The target is a HIT domain-containing protein from Actinomycetes.

Target sequence: MYTLVNPPVGLIANLPSPRHTRYKSEVGTSTCAICAKHRGTGPLVSPRIFEDDFVVVTHRPPPPHGRSVPGYVFVETRRHVSGLPSLSEPEALAIARAVWRVSRVLDSELTPEFVFSAIAGRSVPHFHQHVFVRPFGAPSSVSWNDVDSWDEAPRLDEAELALLCRRISLGFEPGQ

Starting binder, a nanobody numbered sequentially along its chain: EVQLVESGGGLVQAGGSLRLSCVASGITISKRSMAWYRQPPGNERDWVATITRGLTLYADSVKGRFTVSRDNAKNTLYLQMNSLEPEDTATYYCWDKKEKIWGQGTLVTVSS

The two are predicted to dock like this:
Amino acid sequence: MYTLVNPPVGLIANLPSPRHTRYKSEVGTSTCAICAKHRGTGPLVSPRIFEDDFVVVTHRPPPPHGRSVPGYVFVETRRHVSGLPSLSEPEALAIARAVWRVSRVLDSELTPEFVFSAIAGRSVPHFHQHVFVRPFGAPSSVSWNDVDSWDEAPRLDEAELALLCRRISLGFEPGQ
Amino acid sequence: EVQLVESGGGLVQAGGSLRLSCVASGITISKRSMAWYRQPPGNERDWVATITRGLTLYADSVKGRFTVSRDNAKNTLYLQMNSLEPEDTATYYCWDKKEKIWGQGTLVTVSS
């Protein structure tokens, strides 16, 4: 699950030298959960909505044997890069276009109260932008970013989620 | 003027079924995002189900028991309620997202 995490300050105190360990780019990508996801492996494998040369758009996977609140999407760089300053200009534009496009399709398919977006990524150092809905009908006591805590939230199993993702994919307009 | 008029409520025994209707005027319901809410006695209005142009979504407590549908020819939204429980007792309201309007409500009482 993609979440914001604040690691302890001392966590970075014993960083090995990259030249000393010789595990720079290969180790980084082999341990990256998002890179693994793009290869079709690991715990983050999830339904794909859209992809091109620069971006991959996926829906958050349900937990094993579980159901997922619909409309929580990630716009990820294909390239292993860590954050906004590291994007190339073409990547930045592709991300922005994908975020805008998916937000429109989420609004059309799910008719939420809001479509929110956030960039955090402290725990997963591969660029991803969250785009997620707040379903209308959610009580005010449910935090803007915590629809999972709403007991009555709509929840889809794997088959239902796959159907939703196919509908979202069809709503993407190629070449816009 | 835009109006939503609910009907079909009544008294039913637990385990029974009812179908609620919401007849719309002043709008065409085809492909619109509309919802059913319910207000149990003495409580706040709770979301029950939503229909969009391509999906139906349900509150977890009613999924599998309730079905929302529409008949475009009659400009009517339906809520089919099966396996009713006393906890389903409420006034049921139809709502249109675009116009942000409610119907007058129809009372459903489920006796144990």
């Amino acid at each position: 699950m993609y979440t914001l995490v604040n690691p302890p300050v001392g966590l970075i105190a014993n960083l090995p030298s990259p030249r000393h360990t010789r595990y720079k780019s290969e180790v980084g990508t082999s341990t990256c959960a998002i890179c693994a996801k793009h290869r079709g492996t690991g715990p983050l494998v999830s339904p794909r909505i859209f992809e091109d040369d620069f971006v991959v758009v996926t829906h958050r996977p349900p937990p094993p044997h579980g159901r997922s609140v619909p409309g929580y999407v990630f716009v990820e760089t294909r390239r292993h890069v860590s954050g906004l300053p590291s994007l190339s200009e073409p990547e930045a534009l592709a991300i922005a276009r994908a975020v805008w496009r998916v937000s429109r399709v989420l609004d059309s398919e799910l008719t939420p109260e809001f479509v929110f977006s956030a960039i955090a990524g402290r725990s997963v150092p591969h660029f991803h932008q969250h785009v997620f809905v707040r379903p209308f009908g959610a009580p005010s006591s449910v935090s803007w970013n915590d629809v999972d805590s709403w007991d009555e939230a709509p929840r889809l199993d794997e088959a239902e989620l796959a159907l939703l993702c196919r509908r979202i994919s069809l709503g993407f307009e190629p070449g816009q | 003027e835009v109006q939503l008029v609910e009907s079909g409520g009544g008294l039913v025994q637990a385990g029974g079924s009812l179908r609620l209707s919401c007849v719309a005027s002043g709008i065409t319901i085809s492909k619109r995002s509309m919802a059913w809410y319910r207000q149990p006695p003495g409580n706040e209005r709770d979301w029950v189900a939503t229909i969009t142009r391509g999906l139906t979504l349900y509150a977890d407590s009613v999924k599998g028991r309730f079905t929302v549908s529409r008949d475009n020819a009659k400009n009517t939204l339906y809520l089919q309620m099966n396996s009713l429980e006393p906890e389903d007792t409420a006034t049921y309201y139809c709502w249109d997202k675009k116009e942000k309007i409610w119907g007058q409500g129809t009372l459903v009482t489920v006796s144990s």

All structures and binding outcomes here are computed predictions, not measurements.

Design 1 makes the edits S33A and L55Q in the starting binder. S33, in CDR1, hydrogen-bonds to and rests against target T111, while L55, in CDR2, lies against target R167. Together the edits are predicted to disfavor binding, so the start remains the running best. A33 holds no lasting contact, Q55 only grazes target T111, and the binder shifts, taking its W47 off target W150 and P154. Losing the serine hydroxyl may remove an anchor, though the two edits cannot be separated.

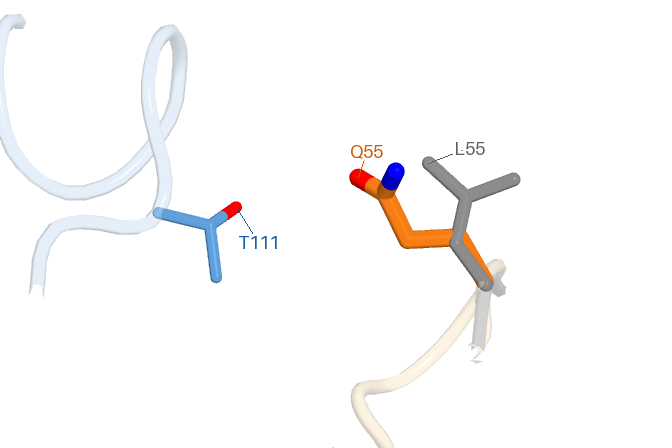
L55Q near target T111, with the old binder overlaid on the new pose, the old side chain gray, the new one orange and the target blue. In every panel, a dashed line is a polar contact in that particular model; the discussion ignores those that don't recur across predictions.

Design 2 tries S33R and L55N, again replacing the serine bonded to target T111 and the leucine against target R167. This binder is predicted to bind far more weakly than the running best. It finds no reliable placement on the target. Arginine may be too long for the space beside T111, and asparagine gives up the leucine's nonpolar surface.

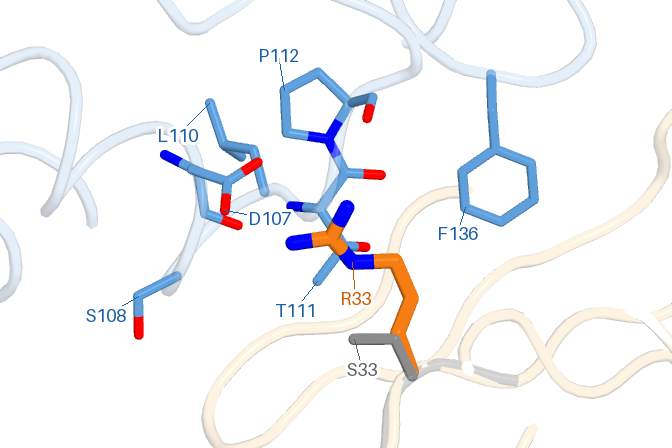
S33R overlaid on the earlier pose, near target T111, P112 and F136.

Design 3 combines G54H and Y58F in CDR2. G54 only brushes target R167, and Y58 lightly touches target E152 and P154. The pair outperforms the running best in the prediction, and both edits are carried forward. H54 lies against target R167 and hydrogen-bonds to it, while F58 keeps the tyrosine's faint contacts. Binder R53 loses its bonds to target S108 and E109 but also leaves the like charge of R167. Trading that repulsion for a hydrogen bond may help, although neither edit is tested alone.

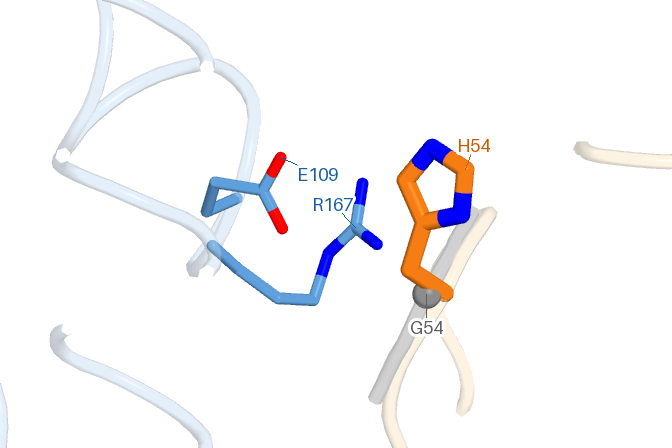
G54H with target E109 and R167.

Design 4 introduces A59Y and W95M. A59 sits against target E152, and W95, in CDR3, against target F136. Predicted binding moves sharply downward with these edits. No dependable pose emerges. Methionine probably cannot replace the broad aromatic face that tryptophan offers F136, and tyrosine may crowd a spot where a methyl group fits.

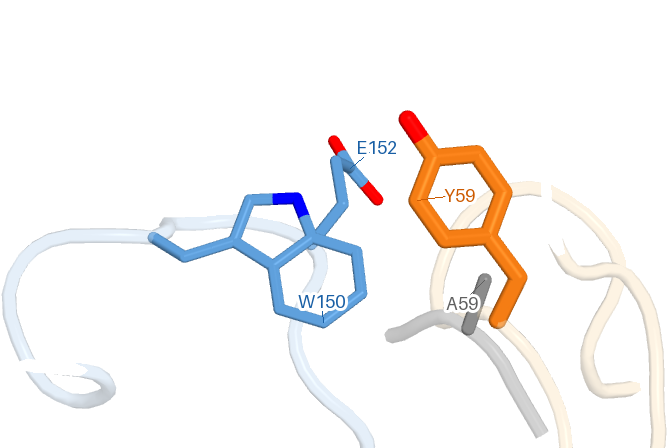
A59Y with target W150 and E152.

Design 5 changes two CDR2 leucines through L55E and L57G. In the running best, L55 skims target E109, L110 and L164, and L57 rests on target P154. The variant's expected affinity is far lower than that of the running best. Its position on the target is uncertain. Glycine leaves no side chain to cover the proline ring, and glutamate brings a negative charge toward E109, so either could be responsible.

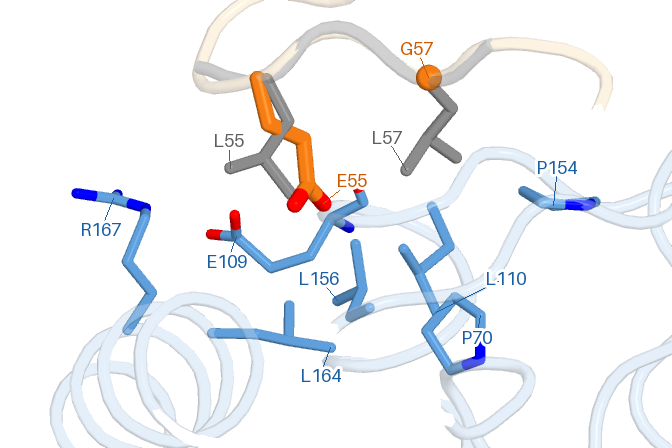
L57G and L55E overlaid on the earlier pose, near target E109, L110, P154 and L164.

Design 6 makes S33T and K97R. S33 at this stage simply rests against target T111. K97, in CDR3, hydrogen-bonds to the backbone of target T111 and P112 and lies along T111 and F136. These edits are predicted to favor binding, and both join the running best. T33 adds a hydrogen bond to T111 and R97 keeps all the lysine's contacts, though binder T52 eases off T111. Threonine's branch may hold its hydroxyl in place, and arginine may engage backbone carbonyls more readily, but the gain belongs to the pair.

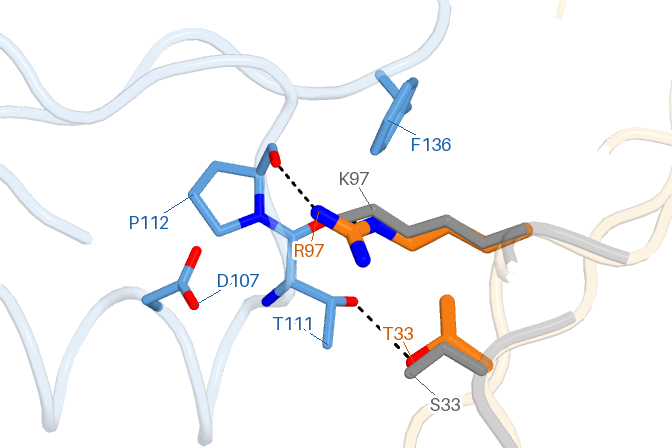
K97R and S33T with target D107, T111, P112 and F136.

Design 7 tests L55T and F58L. Both old residues make only glancing contacts, L55 with target E109, L110 and L164, and F58 with target E152, A153 and P154. As modelled, this binder binds much more weakly than the running best. Neither new residue stays in touch with the target, and the pose moves, breaking the hydrogen bond from binder T33 to target T111. Such light original contacts hardly explain the size of the loss; perhaps these side chains support the shape of CDR2.

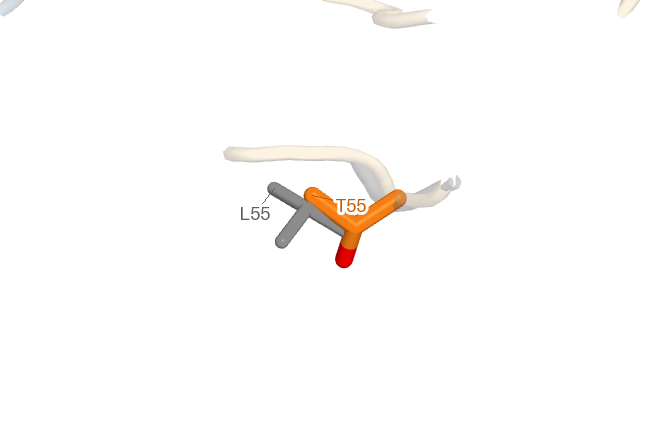
L55T, with the old binder overlaid on the new pose and no target residue close enough to draw.

Design 8 pairs L57I with R97N. L57 covers target P154, while R97 bonds to the backbone of target T111 and P112 and leans on F136. In the prediction, this set falls far short of the running best. No trustworthy complex forms. Asparagine is probably too short to reach that backbone, and isoleucine's earlier branch may fit the proline less well.

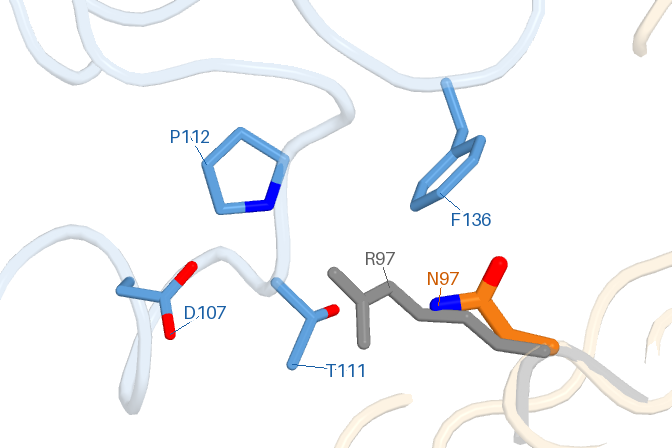
R97N overlaid on the earlier pose, near target T111, P112 and F136.

Design 9 carries F58V and R97G. F58 brushes target E152 through P154, and R97 reaches target T111, P112 and F136. The direction of predicted binding is steeply downward. The binder cannot be placed with confidence. Glycine removes the whole side chain that spans those last three residues, which seems the likelier cause, although losing the ring at position 58 may contribute.

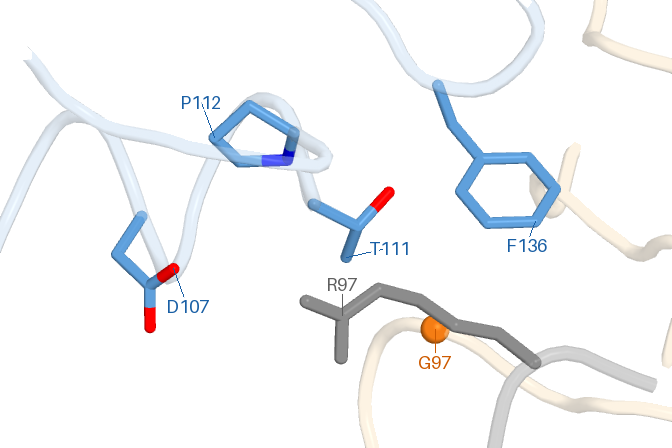
R97G with target D107, T111, P112 and F136.

Design 10 applies T52N and A59H in CDR2. T52 lightly touches target E109, L110 and T111, and A59 sits against target E152. Computed affinity is much lower for this variant than for the running best. N52 gains hydrogen bonds to target T111 and the E109 backbone, and H59 still meets E152. However, binder T33 loses its bond to T111, binder D60 loses one to E152, and binder Y37 comes off target G137. The larger side chains appear to make their contacts at the expense of established ones.

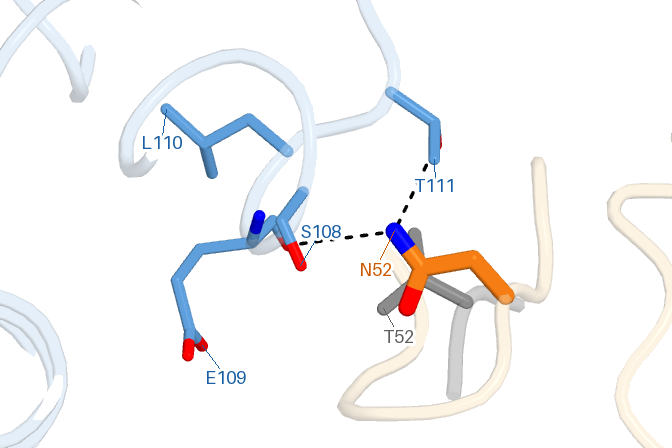
T52N with target S108, E109, L110 and T111.

Design 11 makes L55Y and R97K. L55 grazes target E109, L110 and L164, and R97 holds the target backbone at T111 and P112. The edits are predicted to disfavor binding strongly. There is no settled pose to inspect. Lysine made those same backbone bonds in earlier designs, so suspicion falls more on the bulky tyrosine.

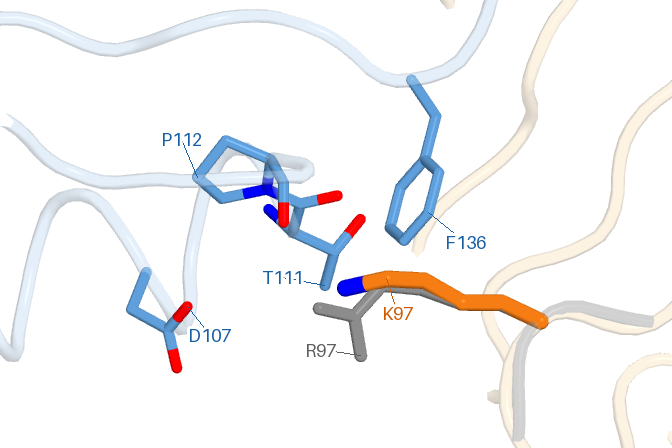
R97K overlaid on the earlier pose, near target T111, P112 and F136.

Design 12 tries L55F with R97K, replacing the same leucine near target L110 and the same arginine on target T111, P112 and F136. This binder is expected to bind far more weakly than the running best. In a shifted pose, F55 just reaches T111, and K97 forms a salt bridge with target D107 and keeps its bond to P112, but leaves T111 and F136. Binder T33 also loses T111. Taken with the previous design, this suggests that an aromatic ring fits poorly at position 55, though R97K accompanies both.

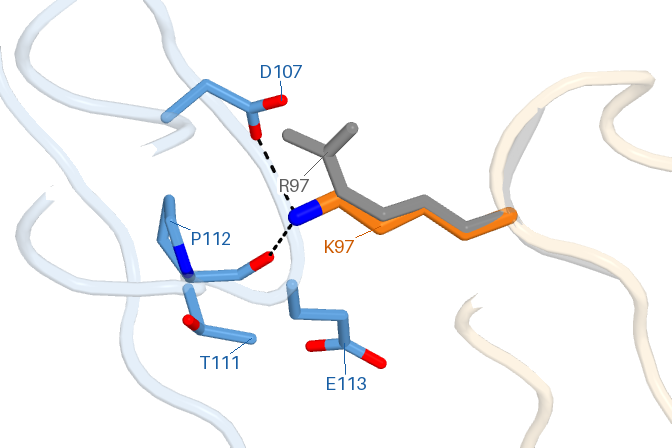
R97K near target D107, T111, P112 and E113, with the old binder overlaid on the new pose.

Design 13 combines T33I and L57F. T33 hydrogen-bonds to target T111, and L57 lies on target P154. The pair underperforms the running best by a wide predicted margin. No convincing placement is found. Isoleucine keeps threonine's branching but lacks its hydroxyl, and phenylalanine may be too large for the leucine's place.

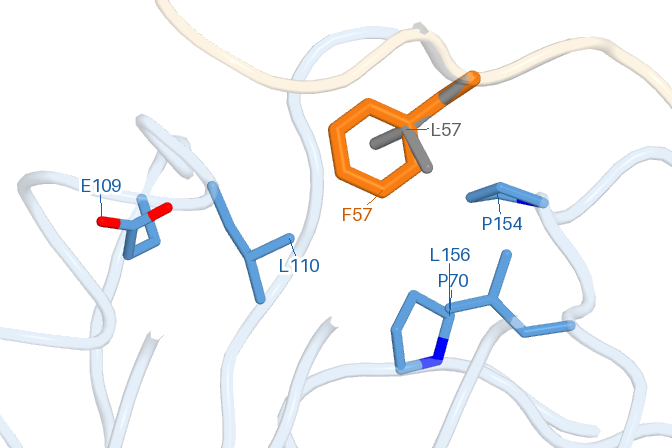
L57F overlaid on the earlier pose, near target P70, P154 and L156.

Design 14 brings T33L and L57S to those same partners of target T111 and P154. Predicted binding goes sharply down. The pose is again unresolved. The likely trouble is mismatched chemistry at both sites: leucine's side chain cannot hydrogen-bond to T111, and serine offers little nonpolar surface to the proline.

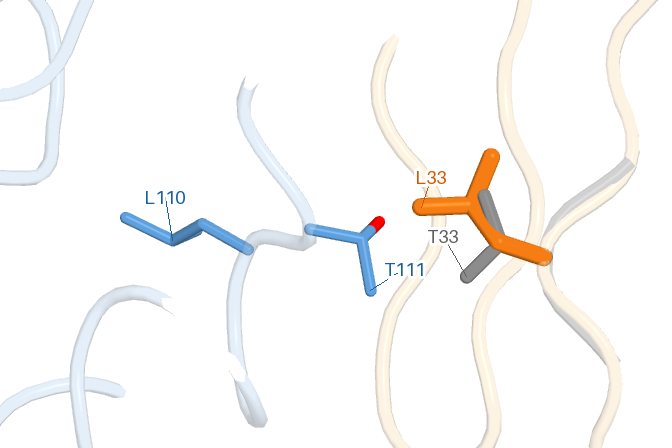
T33L overlaid on the earlier pose, near target L110 and T111.

Design 15 makes K31N and H54G. K31, in CDR1, has no persistent target contact, while H54 rests on and hydrogen-bonds to target R167. Modelled affinity is similar to that of the running best, which stays unchanged. N31 makes no lasting contact either, and G54 scarcely reaches R167. Binder R53 regains its hydrogen bond to target S108 and salt bridge to E109, along with its closeness to R167. The two arrangements may roughly offset each other, which cautions against crediting H54 alone for design 3.

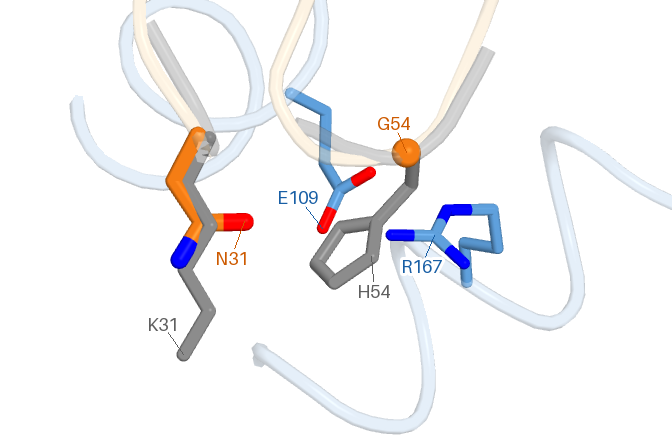
H54G and K31N with target E109 and R167.

Design 16 tests H54E and R97H. H54 engages target R167, and R97 engages target T111, P112 and F136. These edits weigh heavily against predicted binding. No reliable pose results. Glutamate could in principle pair with R167, but it would also sit near the target's acidic E109, and histidine probably lacks arginine's reach.

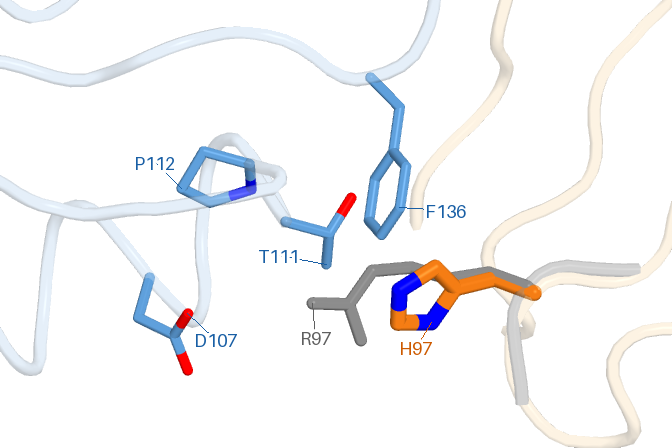
R97H overlaid on the earlier pose, near target T111, P112 and F136.

Design 17 introduces R53P and L55I in CDR2. R53 has no stable target contact in the running best, and L55 skims target E109, L110 and L164. This binder is predicted to bind more strongly than the running best and takes its place. P53 also stays clear of the target, I55 brushes target E109, L110 and L156, and binder H54 now rests against E109 as well. These small contact changes explain little. Proline may stiffen the loop around H54 while isoleucine keeps position 55 aliphatic, but neither effect is isolated.

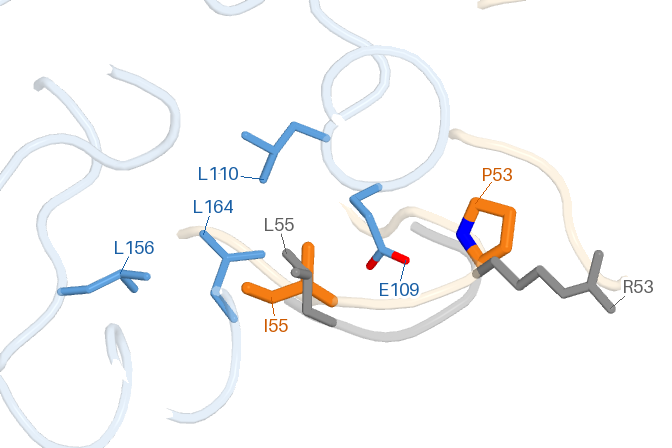
L55I and R53P with target E109, L110, L156 and L164.

The overall best is design 17, which carries S33T, R53P, G54H, L55I, Y58F and K97R. Its predicted binding is far better than that of the start, and its interface is modelled with confidence.

Final sequence: EVQLVESGGGLVQAGGSLRLSCVASGITISKRTMAWYRQPPGNERDWVATITPHITLFADSVKGRFTVSRDNAKNTLYLQMNSLEPEDTATYYCWDRKEKIWGQGTLVTVSS

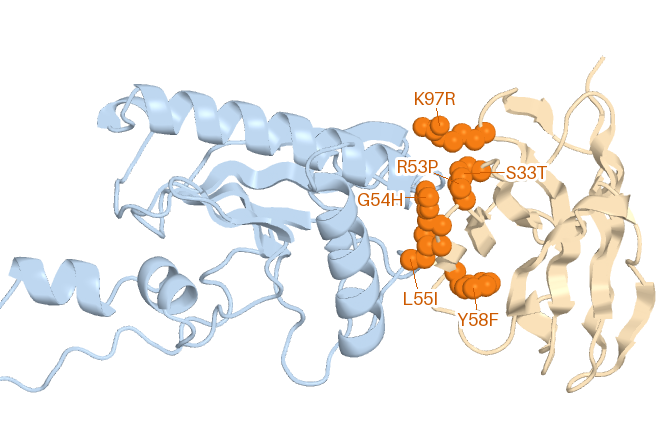
The whole final complex, with the target pale blue, the binder pale orange and the side chains that differ from the start as orange spheres.

The predictions favor a binder that holds the target at T111 and P112 while covering F136 and P154. Because every edit came in a pair, the preferences at single positions are inferences. Binder position 33 suits a small hydroxyl-bearing residue, and 97 a long basic one that reaches the target backbone, with threonine and arginine the best combination seen. Leucine at 57 covers target P154, tryptophan at 95 meets F136, and alanine at 59 fits against E152. The binder's CDR2 does best with proline at 53 and isoleucine at 55, alongside an aromatic residue at 58; histidine at 54 engages target R167 but appears replaceable by glycine.

The unedited framework carries the rest of the modelled interface. Binder Y37 and W47 meet target G137, with W47 also on W150 and P154. Binder D60 and S61 hydrogen-bond to target E152, and binder D60 and K63 form salt bridges with target R67 and E160, respectively.

The predictions disfavor designs that drop the hydroxyl at binder position 33, shorten 97, replace L57 or W95, enlarge 52 or 59, remove the ring at 58, or put a polar or aromatic residue at 55. They also suggest that a new hydrogen bond or salt bridge is worth little when the established contacts with target T111 and G137 are lost along the way.